# Side-chain requirements for a minibinder against a bacterial glyoxalase-like domain protein

A binding site built mostly from loops poses two chemical problems at once. Exposed backbone groups need hydrogen-bond partners to replace the water they lose, while the nonpolar side chains between them need a surface of complementary shape. The site considered here, on a bacterial glyoxalase-like domain protein, is of this kind, and the binder is a 77-residue minibinder of helices and strands.

Target sequence: MKRKPNVSYRYHHMGVPTSEQRPGEHYSSTFRMYTSGGEDPGGFRIQFHRFESGSCLHPLIQSTPHVAFQVDDLEAAVADERLLLGPYEPFSGFRVAIIEEEGVPIELIETELTEDEIWGEPKASSVIYPEETVPLSAQEVIRS

Starting binder sequence: MISEELKEFYEKVIKKYKEVAGDEEAAHFEVTEEMVEEILEKLKNAYVMVKIKEGFVFVFWKDEEGNLNVRIEPLKQ

All structures and binding outcomes described here come from computational prediction, and none has been measured. Each mutant is made from, and compared with, the best design so far, called the template. Residues belong to the binder unless assigned to the target.

(1) A46T/L75I ranks better than the starting design and becomes the template. In its loop, T46 keeps the alanine's contact with target L83 and adds a hydrogen bond to the backbone of target G86. I75, in another loop, gives up the leucine's contact with target S125, and E73 loses a hydrogen bond to target T30. The new bond from T46 is a plausible source of the gain, although the two mutations are not separated.

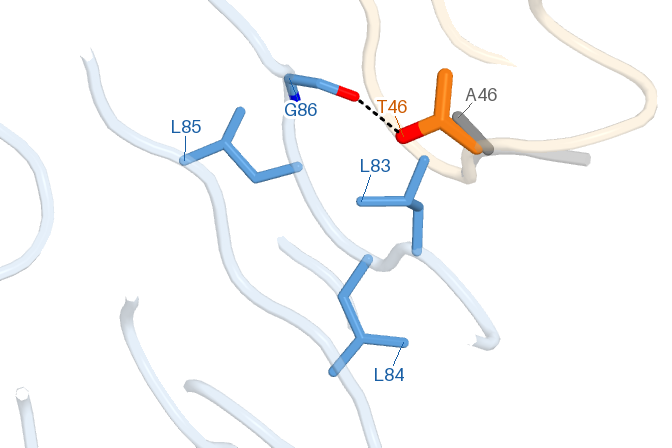
A46T beside target L83 to G86, with the old side chain gray, the new one orange and target residues blue. In every panel, a dashed line is a polar contact in that particular model; the text counts only contacts that most of the models share.

(2) E73T is predicted to bind more tightly and is carried forward. The glutamate, on the third strand, hydrogen-bonds to target S29 and the backbone of target T30, whereas threonine only grazes them. The contacts do not explain the gain; threonine's preference for strands, or relief from desolvating a carboxylate, may contribute.

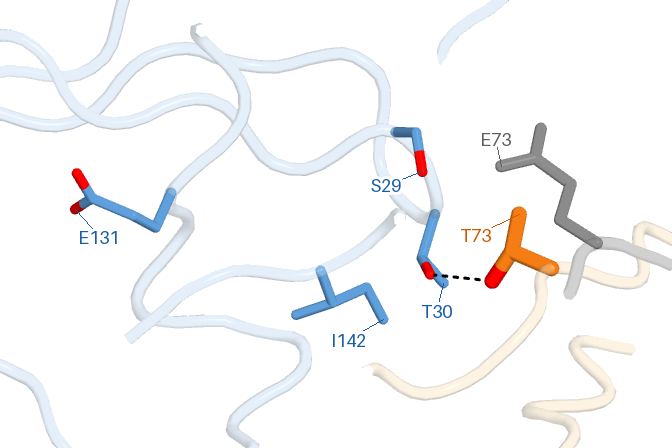
E73T with target S29, T30, E131 and I142.

(3) I52T/V59T ranks far worse, and the template stands. I52, on the first strand, makes marginal contact with target E89, while V59, on the second, rests against target T30 and C56. The mutant cannot be placed reliably on the target. Threonine has nearly the shape of valine, so a hydroxyl in a packed position is a possible cause, but either mutation could be responsible.

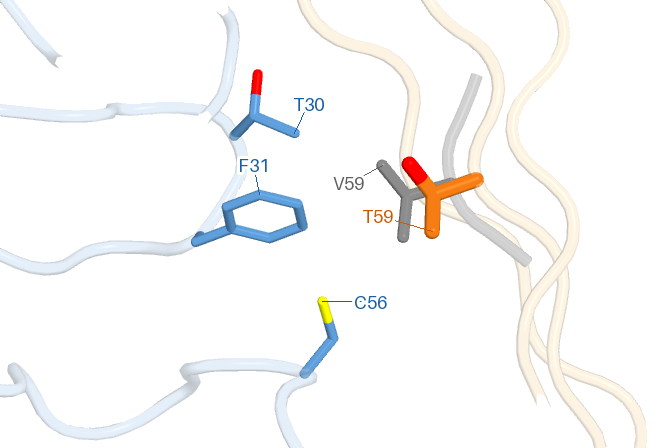
V59T laid onto the template's pose, near target T30, F31 and C56.

(4) With M49Q, predicted binding is weaker, so methionine stays. M49 lies on the first strand without a persistent target contact, and glutamine merely brushes target G86. The interface offers no clear reason for the loss.

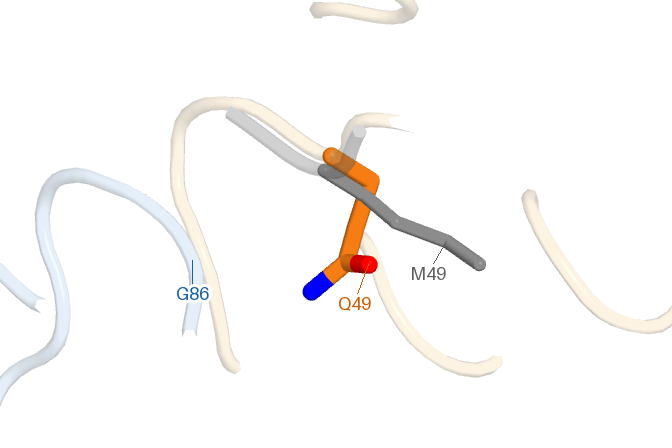
M49Q next to target G86.

(5) V48I ranks worse and is set aside. V48, on the first strand, lies against target C56 and L85 and forms backbone hydrogen bonds with target L84 and G86. Isoleucine also reaches target L57, but the bond to target L84 disappears, as does the contact between V59 and target C56. Extra bulk on a side chain branched next to the backbone may be awkward to fit here.

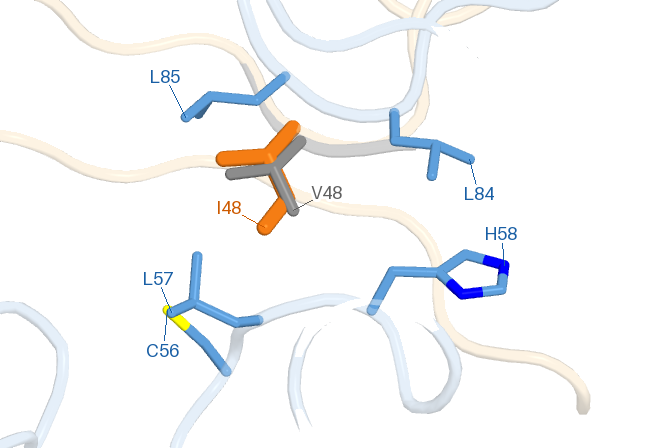
V48I among target C56, L57, H58, L84 and L85.

(6) N45Y/T46F is predicted to bind far more weakly and is not kept. In the template, N45 of the third helix just reaches target L83, and T46 contacts that leucine while bonding to the backbone of target G86. No dependable arrangement emerges for the mutant. Phenylalanine lacks the threonine hydroxyl, and adjacent aromatic rings may crowd the target loop, but these effects cannot be told apart.

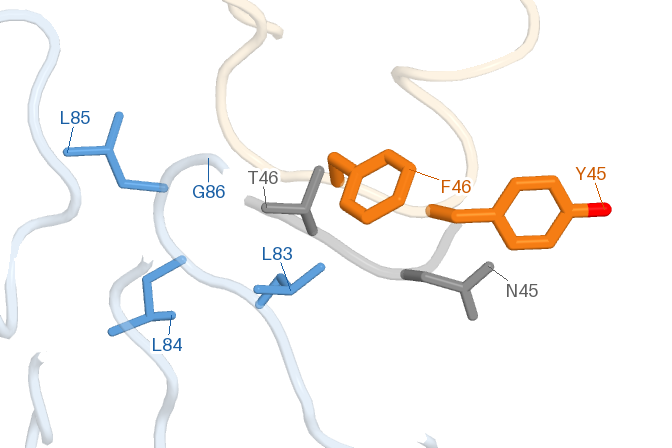
N45Y/T46F alongside target L83, L84, L85 and G86.

(7) V48A/I52K ranks better, and both mutations enter the template. A48 loses the valine's packing against target C56 and L85 but preserves the backbone hydrogen bonds to target L84 and G86. K52 donates a hydrogen bond to the backbone of target E89, which isoleucine scarcely reached. A long, polar side chain at position 52 may outweigh the lost packing, so the result does not show that alanine itself is an improvement.

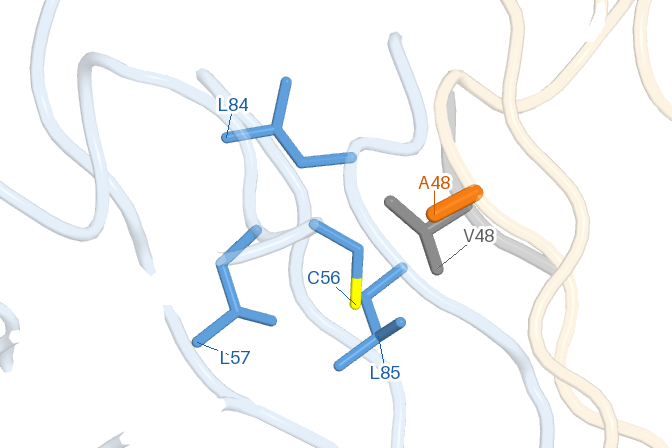
V48A with target C56, L57, L84 and L85.

(8) Y47N ranks far worse, and tyrosine is retained. Both residues at this loop position contact target H58 and L84 and form a backbone hydrogen bond with target L83; the mutant even gains a contact between V59 and target T30. The identity of the partners therefore does not account for the loss. Presumably the broad aromatic ring covers the histidine and leucine more effectively than a small, polar amide.

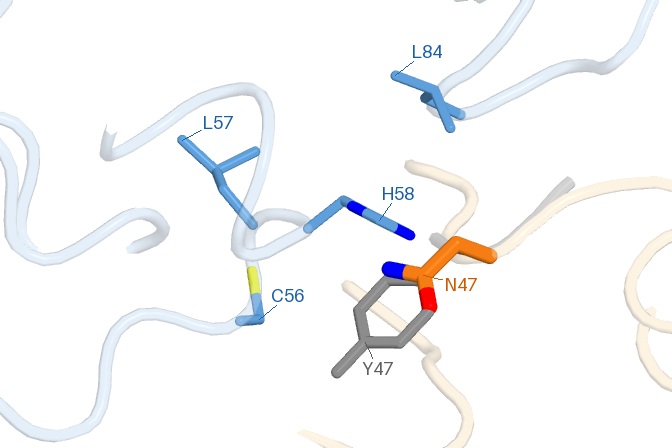
Y47N near target C56, L57, H58 and L84, with the old binder laid onto the new pose.

(9) For R71Y, predicted binding is far weaker, leaving the template unchanged. R71, on the third strand, lies against target T30 and R32 and hydrogen-bonds to the backbone of target G54. Tyrosine removes the positive charge beside target R32, keeps that packing, adds target C56 and bonds instead to the backbone of target S29. However, the binder shifts, and A48 loses its backbone bond to target L84. The rigid ring appears to cost more in overall fit than relief of charge repulsion returns.

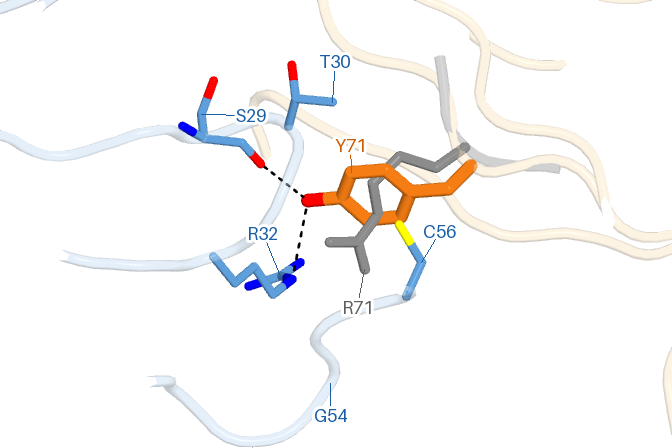
R71Y with target S29, T30, R32, G54 and C56.

(10) V50Y/K52R ranks far worse and is discarded. On the template's first strand, V50 sits against target Y88 and K52 bonds to the backbone of target E89; the mutant's position on the target is uncertain. Because arginine preserves the lysine's charge, the bulky tyrosine is the likelier cause, although this pair alone cannot establish that.

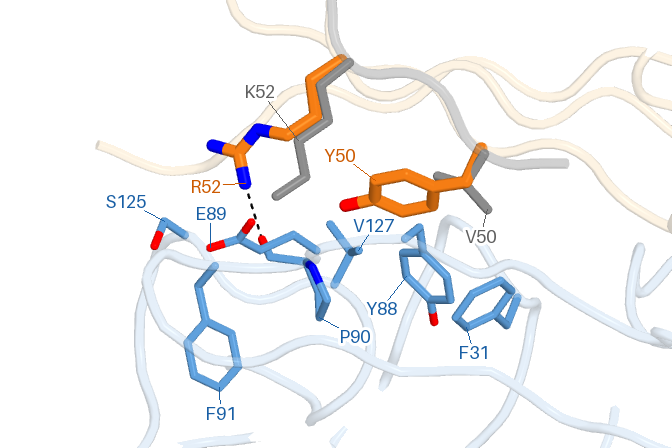
V50Y/K52R with target F31, Y88, E89, P90 and V127 among the surrounding residues.

(11) W61F is predicted to bind more weakly, so tryptophan remains on the second strand. Either ring contacts target C56. In the mutant, R71 also meets that cysteine and loses its hydrogen bond to the backbone of target G54. The larger indole may cover this patch better or help to position the arginine.

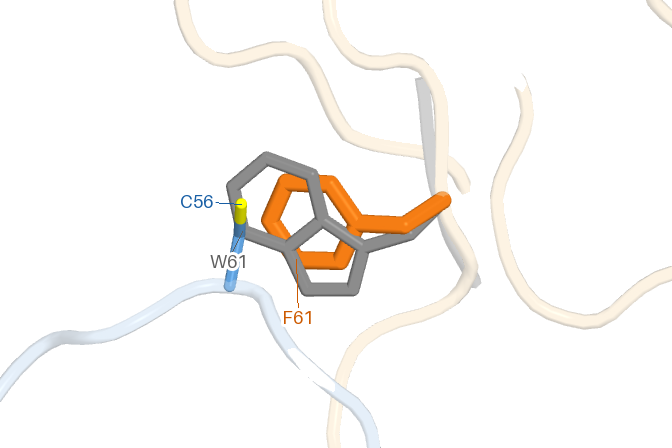
W61F beside target C56.

(12) Y47R/V50F ranks far worse, and neither mutation is kept. Y47 lies against target H58 and L84, and V50 against target Y88, but the mutant yields no trustworthy complex for comparison. Removing the ring at position 47 echoes mutant 8, and adding one at position 50 echoes mutant 10, so both may contribute.

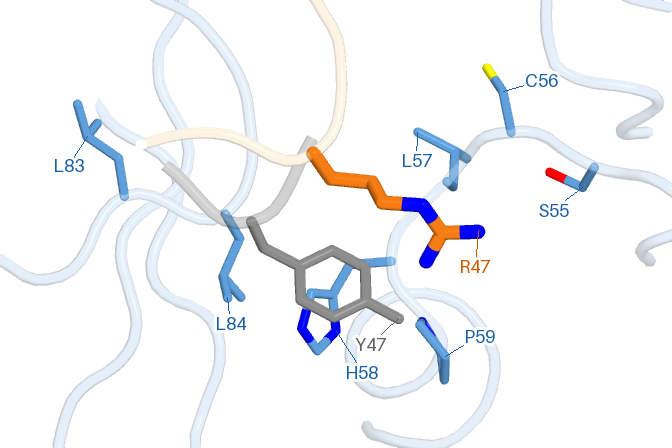
Y47R with target S55 to P59, L83 and L84.

(13) V50A is predicted to bind far more weakly, and valine stays. Alanine still contacts target Y88, as valine does, but the binder moves on the target. The valine's branched side chain probably fills space needed to seat the first strand, which a lone methyl group cannot do.

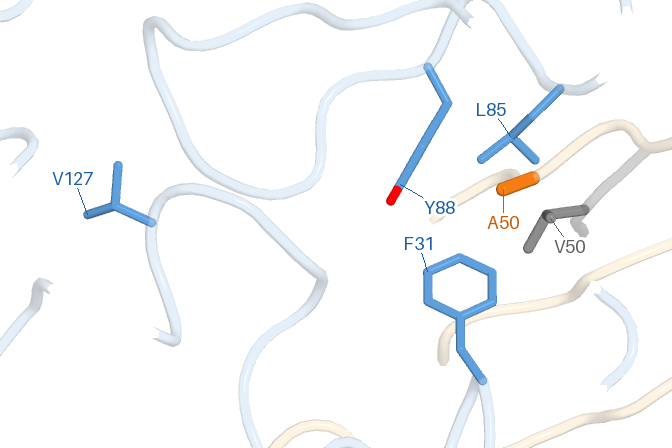
V50A among target F31, L85, Y88 and V127.

(14) I75L/K76Q ranks about the same as the template and does not replace it. Leucine restores contact with target S125, where isoleucine has no lasting partner. K76 lightly touches target S125, E131, E132 and T133, and glutamine retains only the glancing contact with target E132. This terminal loop seems tolerant, unless the two effects cancel.

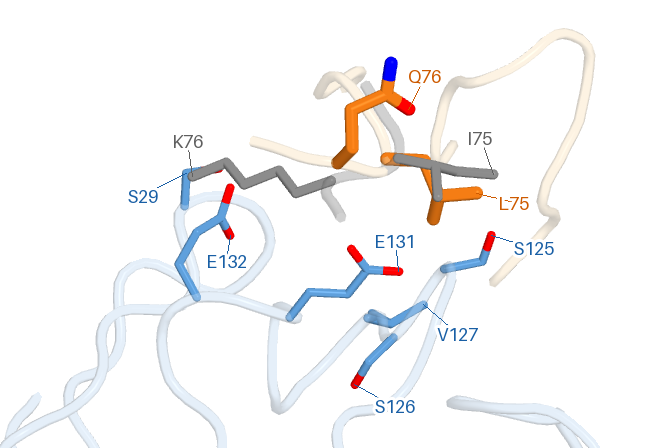
I75L/K76Q near target S125, S126, V127, E131 and E132.

(15) V50W ranks far worse and is dropped. The valine's contact with target Y88 gives way to a complex with no well-defined geometry, probably because the indole is too large. Together with the alanine, tyrosine and phenylalanine mutants, this suggests a narrow range of acceptable size at position 50.

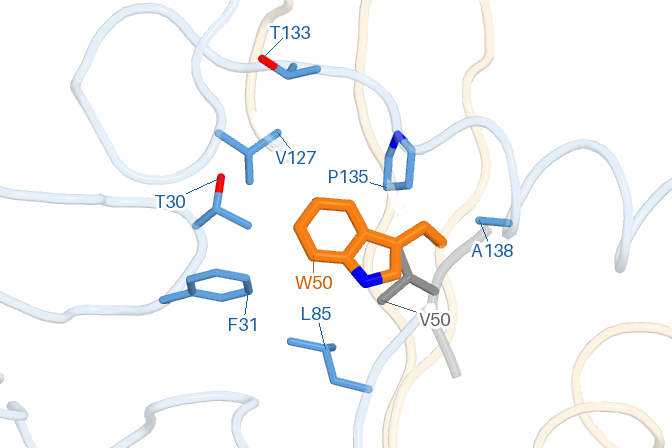
V50W with target T30, F31, L85, V127 and T133 nearby.

(16) A48M is predicted to bind more tightly and becomes the template. Alanine contributes only backbone hydrogen bonds, whereas methionine extends among target F31, C56, L57 and L85 while keeping the bond to target G86. I75 also gains contact with target P130. The backbone bond to target L84 is lost, along with the V59 contact with target C56 and the R71 bond to target G54. Isoleucine incurred similar losses in an earlier template, but the flexible, unbranched methionine also reaches target F31 and may bury enough surface to repay them.

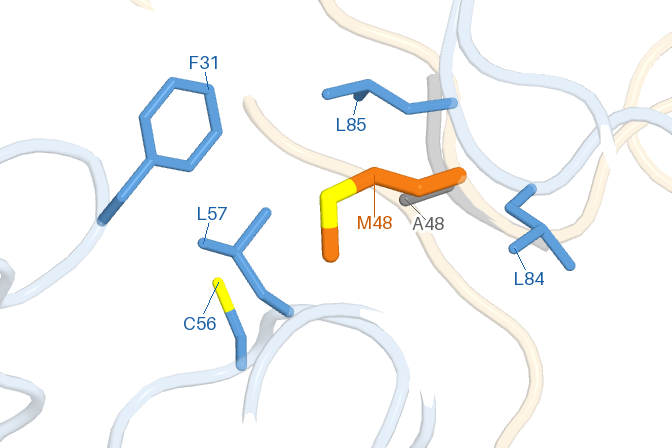
A48M among target F31, C56, L57, L84 and L85.

(17) M48A/M49Q ranks far worse, so both methionines remain. A48 recovers the backbone bond to target L84 but leaves target F31, C56, L57 and L85, and Q49 only skims target G86, where M49 has no stable contact. T46 loses its bond to target G86, and T73 and I75 part from target P130. New hydrogen bonds from K52 to the backbone of target E89, P90 and S125 do not compensate. Mutants 4 and 16 suggest that each mutation carries a cost.

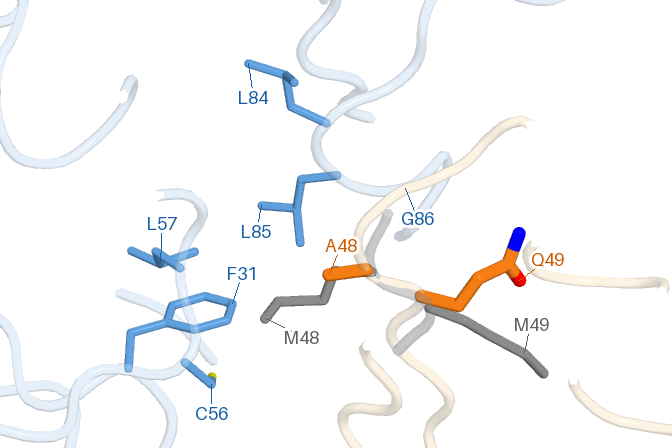
M48A/M49Q with target F31, C56, L57 and L84 to G86.

The best design overall is mutant 16, which carries A46T/V48M/I52K/E73T/L75I relative to the start. It ranks far better than the starting design, and its interface is predicted with confidence.

Final binder sequence: MISEELKEFYEKVIKKYKEVAGDEEAAHFEVTEEMVEEILEKLKNTYMMVKKKEGFVFVFWKDEEGNLNVRITPIKQ

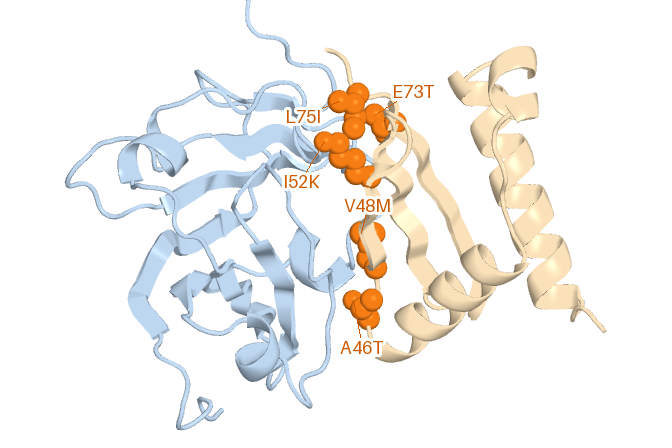
The final complex, with the target pale blue, the binder pale orange and side chains that differ from the start as orange spheres.

The predictions favor an interface centered on the binder's first strand and the loop before it, where backbone hydrogen bonds to target L83 and G86 are flanked by nonpolar packing. Position 46 appears to suit a small hydroxyl-bearing residue that can bond to target G86, and position 47 a tyrosine against target H58 and L84. Position 48 does best with a long, flexible hydrophobic side chain reaching target F31, C56, L57 and L85. Position 50, against target F31 and Y88, favors valine over every smaller or larger residue tried.

Around this center, the predictions prefer tryptophan at position 61 against target C56, methionine at 49, and arginine at 71 despite the neighboring target R32. Threonine is preferred to glutamate at 73. K52 and V57 meet target V127 in the final model, although the lysine is never tested alone and the valine is never varied, and positions 75 and 76 seem more permissive. The changes to avoid are aromatic bulk or truncation at 50, loss of the ring at 47, tyrosine at 71 and, on the evidence of paired mutations, aromatics at 45 and 46 or threonines at 52 and 59. Across this site, well-fitted nonpolar side chains appear to matter more to predicted binding than additional hydrogen bonds alone.